Target, an HPt domain-containing protein from Kriegella: MKNFKTLQSLTKNNANSDAANIDLKPLYDDCMGDCDMLEELIGLYKKNILEFVGQTKINLENQDCKGLKFSIHKLKCSLLLLKTQDLFNIVEKMHVICVAEEDTGQLQNLFKCFLDSYPSIERAIDKQFLNLLNKE

Starting binder, a nanobody (VHH): QVQLQESGGGLVQAGGSLRLSCAGSGRTSDINIMAWFRQAPGKEREFVSSIRASGSSIVYRDSVKGRFTIARDNAANAVYLQMNSLKPEDTAVYYCAAHLRGRSRLYWGQGTQVTVSS

Predicted starting complex, target first:
């Protein structure tokens, strides 16, 4: 009950919280208003997400905890760059479970939460990027 | 380098439907995202909907979700906006826009007027 309720709460909040809280303005300002650089950083973020998804499917199938920890480490900077904290929290929980050598079923469920949460984040990024370009 | 031409606007009663079309010409191979924006009199131009050329992502403004549907015909380099259950607050000039990969700007059409009478 507790674990199931926690996963449901995380899934619901993650999908809505990151997408609702995405704000490209700080990163745009850090790029000195350079939308080419902003586009490049957004592209890298999306590429790193796709690499993580692909690697994680393989690592979970092979029960490769070392590979999973490596993939999580590579992704964290990207998640923090766009402040996608709910995704960050999901991968942190995956890391903890992997280190503790706990039930792989929980890893599969957390990975599903990640996969379910990302499309709304991508849509929010696209909308905000287009809105920034609209005002140029 | 890319030119966009909207069509399909007009006058319609509340609850009615319109289908907007946007045809692209020129250097269309670099189009990354196509979008619809709208501008009502005295208001800022606002996002309505977008679709990636890859087909991987479709986005709607919350106020039109469930009523508007964006679709893309890559072979024709065209994007469409099916607008159902139209409301007077949907009255605006609707603009087609394109983002090209590696270009930090939007390319705009001339706009098409949509007027929804109560």
């Amino acid at each position: 009950m507790k674990n199931f309720k926690t996963l449901q709460s995380l899934t619901k909040n993650n999908a809505n919280s990151d997408a609702a809280n995405i704000d490209l303005k700080p990163l745009y300002d850090d790029c000195m208003g350079d939308c080419d650089m902003l586009e490049e950083l957004i592209g890298l973020y999306k590429k790193n997400i796709l690499e993580f998804v692909g690697q994680t499917k393989i690592n979970l199938e092979n029960q490769d905890c070392k590979g999973l920890k490596f993939s999580i480490h590579k992704l964290k900077c990207s998640l923090l760059l766009l402040k996608t904290q709910d995704l960050f929290n999901i991968v942190e929980k995956m890391h903890v479970i992997c280190v503790a050598e706990e039930d792989t079923g929980q890893l599969q469920n957390l990975f599903k939460c990640f996969l379910d949460s990302y499309p709304s984040i991508e849509r929010a990024i696209d909308k905000q990027f287009l809105n920034l370009l609209n005002k140029e | 380098q890319v030119q966009l031409q909207e069509s399909g606007g007009g006058l319609v009663q509340a609850g009615g439907s319109l289908r907007l079309s946007c045809a692209g010409s020129g250097r269309t191979s670099d189009i990354n995202i196509m979008a619809w924006f709208r501008q009502a009199p005295g208001k800022e131009r606002e996002f309505v909907s977008s679709i990636r050329a890859s087909g991987s992502s479709i986005v709607y403004r919350d106020s039109v979700k469930g009523r508007f549907t964006i679709a893309r015909d890559n072979a024709a380099n065209a994007v469409y906006l099916q607008m159902n259950s139209l409301k007077p607050e949907d009255t605006a000039v609707y603009y087609c826009a394109a983002h090209l990969r590696g270009r930090s700007r939007l390319y705009w059409g001339q706009g098409t007027q949509v007027t929804v009478s109560s």

The site lay on the target's helices. Target Leu130, Leu133 and Asn134 formed a patch covered by binder Ile33, Leu106 and several framework residues. On one side, CDR2 met target Arg123, Asp126 and Lys127. On the other, CDR3 hydrogen-bonded to the acidic target residues Asp36 and Glu39. Numbering is sequential along each chain and follows no antibody scheme.

Each candidate was an edit of the parent, the best design at that point. However plausible they look, the structures and binding effects were all computed, not measured.

Scored the V59F candidate, in CDR2; predicted verdict: strongly detrimental. Val59 had rested against target Arg123 and Lys127, whose long side chains offer a nonpolar surface below their charged tips. With phenylalanine, the binder could not be placed reliably. The ring may have been too large for the space, but there were no dependable new contacts to check this against.

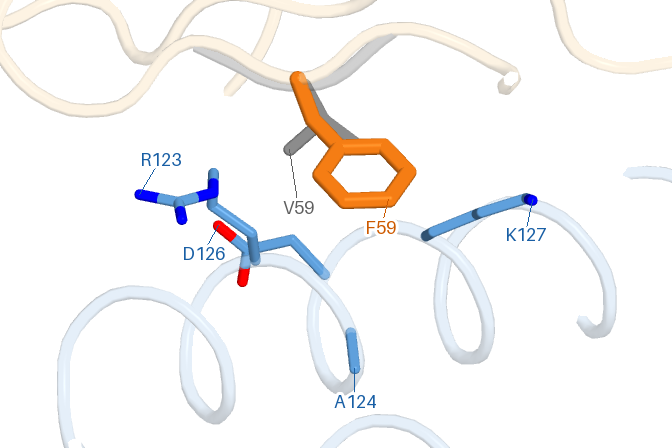
V59F laid onto the parent's pose, with the old side chain in gray, the new one in orange, and target Arg123, Ala124, Asp126 and Lys127 in blue. Only one of the repeated predictions is pictured each time, with dashes for its possible hydrogen bonds; the discussion ignores those that don't recur across predictions.

Versus the parent, the S56H candidate was predicted to be about as good a binder. Neither serine nor histidine at this CDR2 position kept a consistent contact with the target, so the larger side chain apparently had little to gain or disturb. Ser56 stayed.

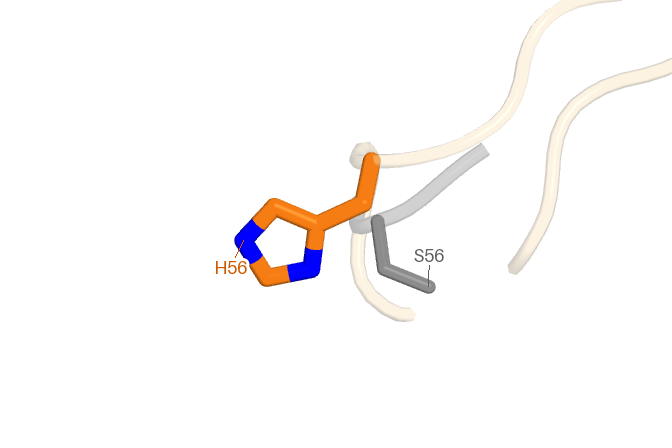
S56H, with no target residue near enough to be drawn.

For the G102A candidate, in CDR3, expected binding was on par with the parent's. Both residues hydrogen-bonded to target Glu39 through the backbone, which seemed to tolerate the added methyl group. Elsewhere, binder Ser57 lost its hydrogen bond to target Asp126 at no evident cost. The edit was not kept.

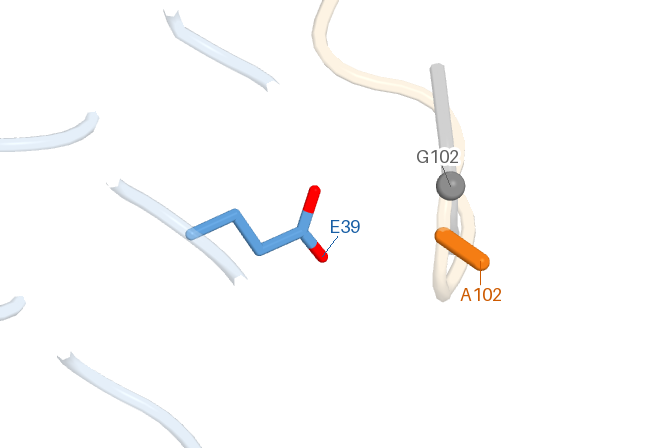
G102A beside target Glu39.

In the I58L candidate, modelled recognition of the target was better. This CDR2 residue only grazed target Arg123 before and after, so its own contacts did not explain the gain. New ones appeared elsewhere: binder Ser57 packed against target Glu122, binder His99 packed against target Glu39, and binder Lys65 formed a salt bridge with target Asp18. Moving the side chain's branch point may have let the binder settle differently. This candidate became the parent.

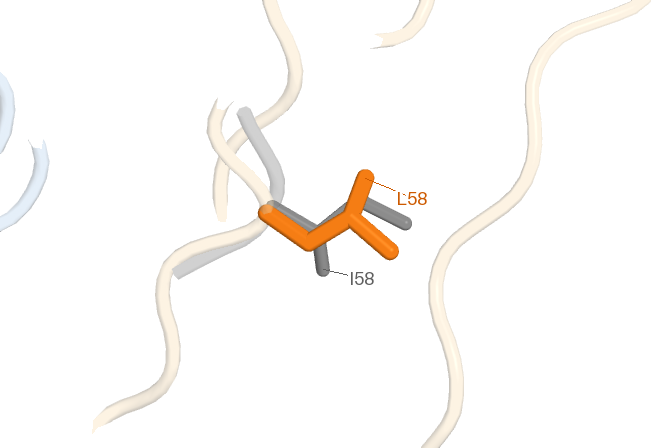
I58L, with no target residue within drawing distance.

Scored the R52Y candidate, in CDR2; predicted verdict: detrimental. Arg52 had formed a salt bridge with target Asp126 while sitting near the like charge of target Lys46. Tyrosine removed that repulsion, hydrogen-bonded to both residues and lay against Asp126. However, the recently gained contacts of binder Ser57 and Lys65 disappeared. A charge pair was probably worth more here than neutral hydrogen bonds, and Arg52 was retained.

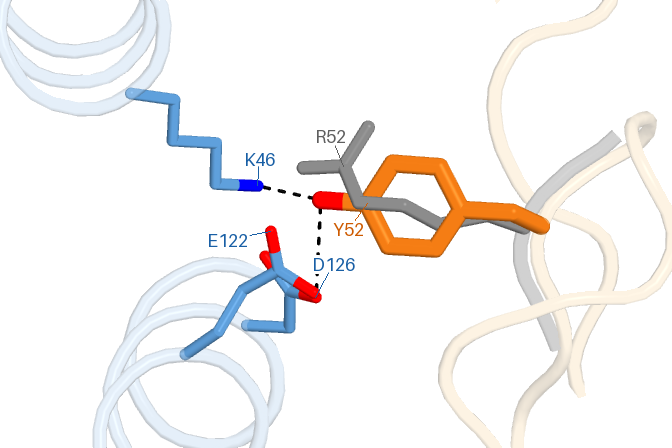
R52Y with target Lys46, Glu122 and Asp126.

Versus the parent, the N32W candidate was predicted to be by far the weaker binder. Asparagine and tryptophan at this CDR1 position both just brushed target Glu39, so the extra bulk bought no new packing. Binder Ser57 again lost target Glu122, and binder Lys65 lost target Asp18. The ring may have disturbed the neighbouring loops, though the contacts did not account for so large a drop. The edit was discarded.

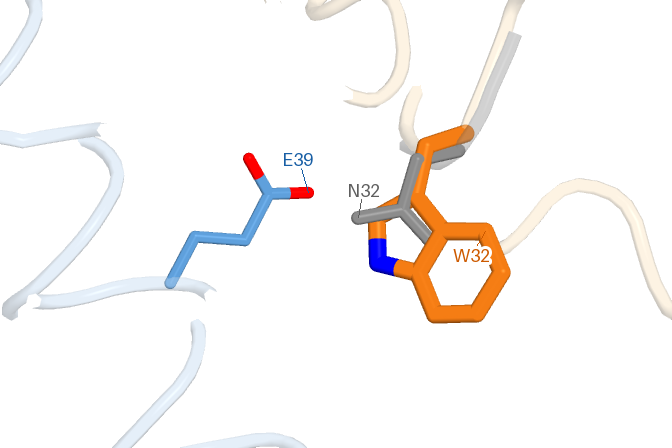
N32W near target Glu39.

For the S104G candidate, in CDR3, expected binding was stronger than the parent's. Ser104 had touched target Cys35 and made a backbone hydrogen bond to target Asp36. Glycine gave up the Cys35 contact and kept the bond. Since no contact was added, the benefit may have come from glycine's small size or its wider range of backbone angles, either of which could ease the loop against the helix. The edit joined I58L in the parent.

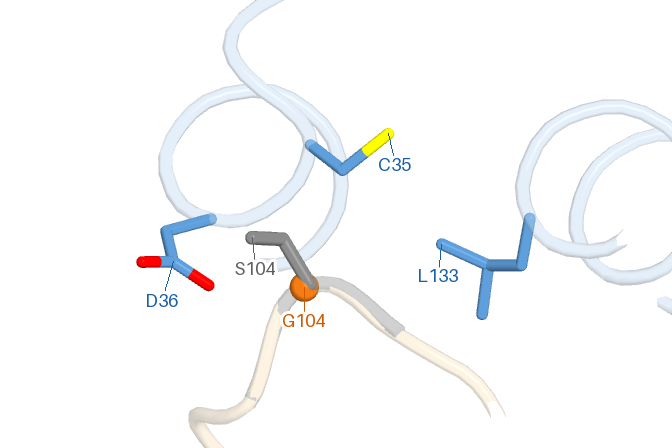
S104G with target Cys35, Asp36 and Leu133.

In the G104D candidate, modelled recognition of the target was much poorer. Aspartate packed against target Cys35 and hydrogen-bonded to its backbone, but glycine's backbone bond to target Asp36 was gone. The new carboxylate also sat close to target Asp34 and Asp36, so charge repulsion probably compounded the loss. Gly104 stayed.

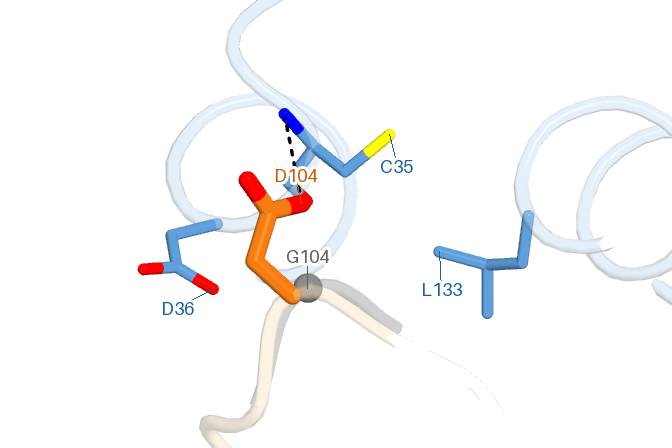
G104D with target Cys35, Asp36 and Leu133.

Scored the I33S candidate, in CDR1; predicted verdict: inconsequential. Ile33 had packed against target Asp126 and Leu130, whereas serine scarcely reached Leu130. Binder Phe47 also lost its contact with that leucine. Shedding this much packing might have been expected to hurt, and the result suggested that these contacts contributed little on balance. The parent kept Ile33.

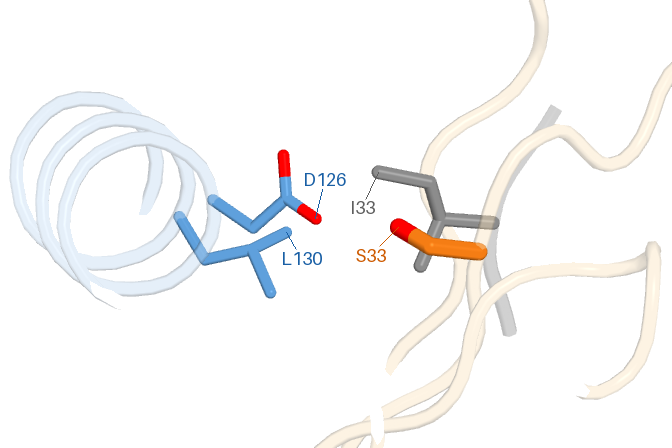
I33S beside target Asp126 and Leu130.

Versus the parent, the L106H candidate was predicted to bind far more weakly. Leu106, in CDR3, had lain against target Leu133 and Asn134. With histidine, no trustworthy arrangement of the complex emerged. A flat, polar ring was plausibly a poor substitute in a leucine-to-leucine contact, although that inference rested on the parent's structure alone. The edit was dropped.

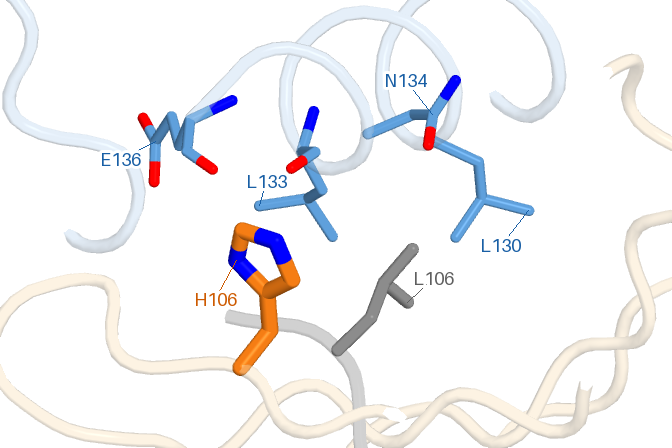
L106H with target Leu130, Leu133, Asn134 and Glu136.

For the G104L candidate, expected binding was much weaker than the parent's. Leucine reached target Cys35 but forfeited the backbone hydrogen bond to target Asp36, and binder His99 lost its hydrogen bond to target Glu39. Leucine carries no charge, so bulk alone seemed enough to unsettle CDR3 on its acidic partners. Gly104 was retained.

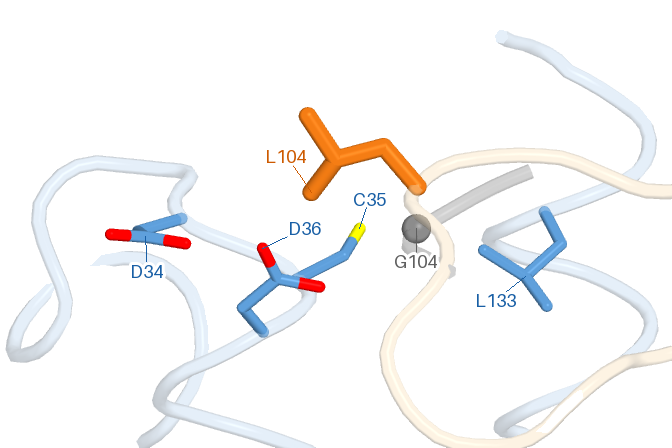
G104L with target Asp34, Cys35, Asp36 and Leu133.

In the S57Y candidate, modelled recognition of the target was better. Ser57, in CDR2, had hydrogen-bonded to target Asp126. Tyrosine traded that bond for packing across target Pro119, Glu122 and Arg123, and binder Arg52 gained packing against Glu122. A broad aromatic ring suits a surface made of proline and the carbon stems of charged side chains, and this coverage likely outweighed the lost bond. The edit was carried forward with I58L and S104G.

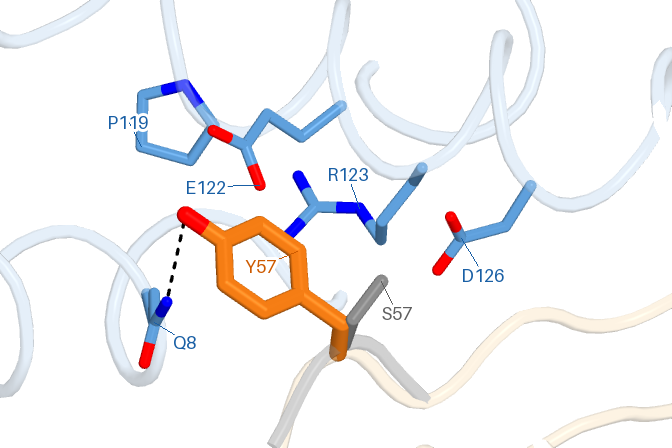
S57Y with the old binder laid onto the new pose, showing target Pro119, Glu122, Arg123 and Asp126.

Scored G104L again, now on the parent carrying Tyr57; predicted verdict: detrimental. As before, leucine touched target Cys35 at the expense of the backbone bond to target Asp36 and the bond from binder His99 to target Glu39. Binder Arg52 also lost its packing against target Glu122. The change in CDR2 had apparently not made room for a side chain in CDR3, and the parent stood.

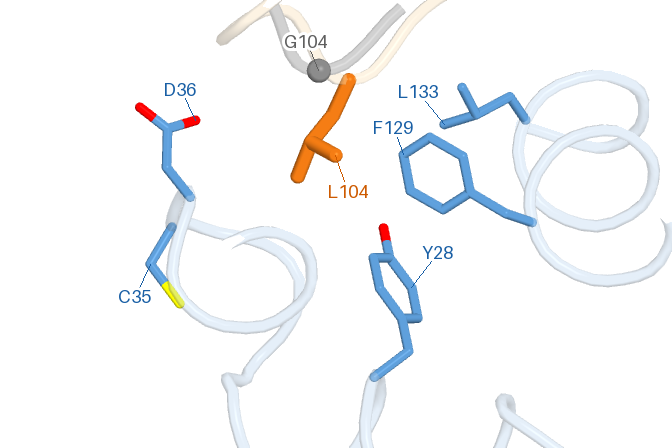
G104L with target Tyr28, Cys35, Asp36, Phe129 and Leu133.

Versus the parent, the Y57R candidate was predicted to bind about equally well. Arginine covered the same target residues, Pro119, Glu122 and Arg123, and added a salt bridge to Glu122. That bridge brought no net gain, perhaps because exposed charges already interact well with water. Reach across this surface seemed to matter more than aromatic character or charge. Tyr57 stayed.

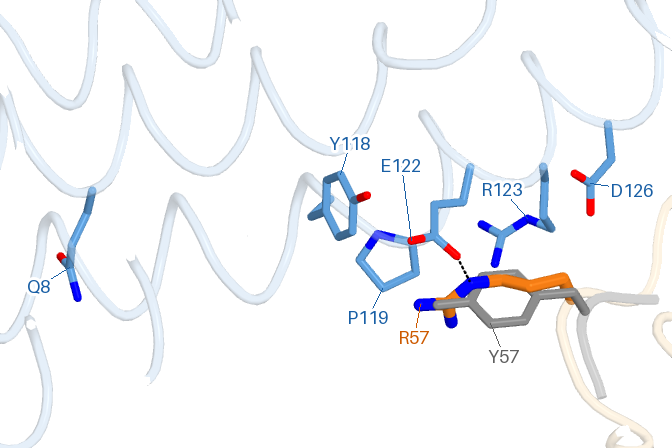
Y57R among target Pro119, Glu122, Arg123 and Asp126.

For the G104K candidate, expected binding was weaker than the parent's. A positive charge might seem suited to this acidic stretch, but lysine only leaned on target Asp36 without forming a salt bridge. The backbone bond to Asp36 was lost, as was the hydrogen bond from binder His99 to target Glu39. As with leucine, size was the likely problem, and the edit was not kept.

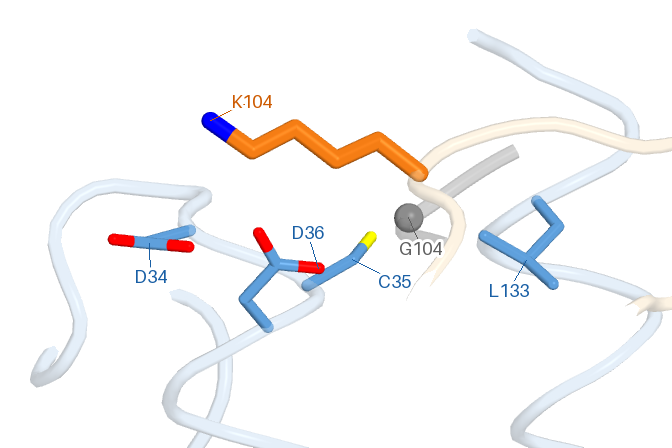
G104K with target Asp34, Cys35, Asp36 and Leu133.

The best design carried I58L, S104G and S57Y. It was predicted to bind far better than the starting nanobody, and its interface was modelled with confidence.

Final sequence: QVQLQESGGGLVQAGGSLRLSCAGSGRTSDINIMAWFRQAPGKEREFVSSIRASGSYLVYRDSVKGRFTIARDNAANAVYLQMNSLKPEDTAVYYCAAHLRGRGRLYWGQGTQVTVSS

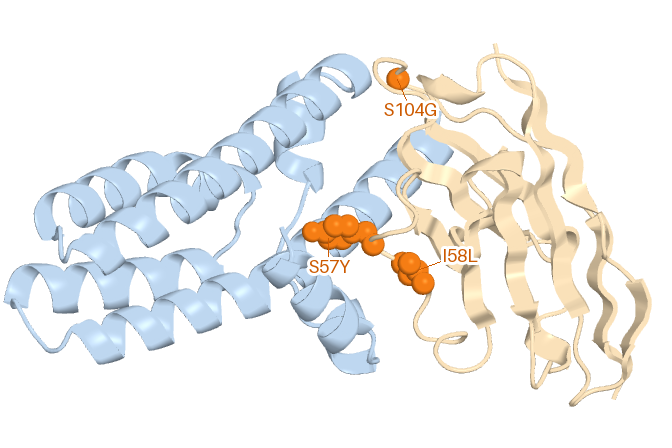
The whole final complex, with the target in pale blue, the binder in pale orange, and the side chains that differ from the start as orange spheres.

The predictions favored a binder that covered the target's Leu130, Leu133 and Asn134 patch with nonpolar side chains. Binder Leu106 did this together with framework Phe37, Phe47 and Trp108, while binder Arg45 hydrogen-bonded to Asn134. The framework residues were never edited, so their importance was inferred from contacts only. Binder position 33 tolerated a small polar residue.

In CDR2, the predictions favored arginine at 52, paired with target Glu122 and Asp126, and a large side chain at 57, either tyrosine or arginine, spanning target Pro119 to Arg123. They also preferred leucine to isoleucine at 58 and a compact valine at 59. In CDR3, they favored preserving the hydrogen bonds to the acidic edge: from His99 and the backbone of position 102 to target Glu39, and from the backbone of a glycine at 104 to target Asp36.

They argued against large rings at binder positions 32 and 59, histidine in place of Leu106, and trading the charge of Arg52 for tyrosine. Most consistently, they disfavored a side chain at 104, where the small polar, acidic, nonpolar and basic residues tried all fell short of glycine.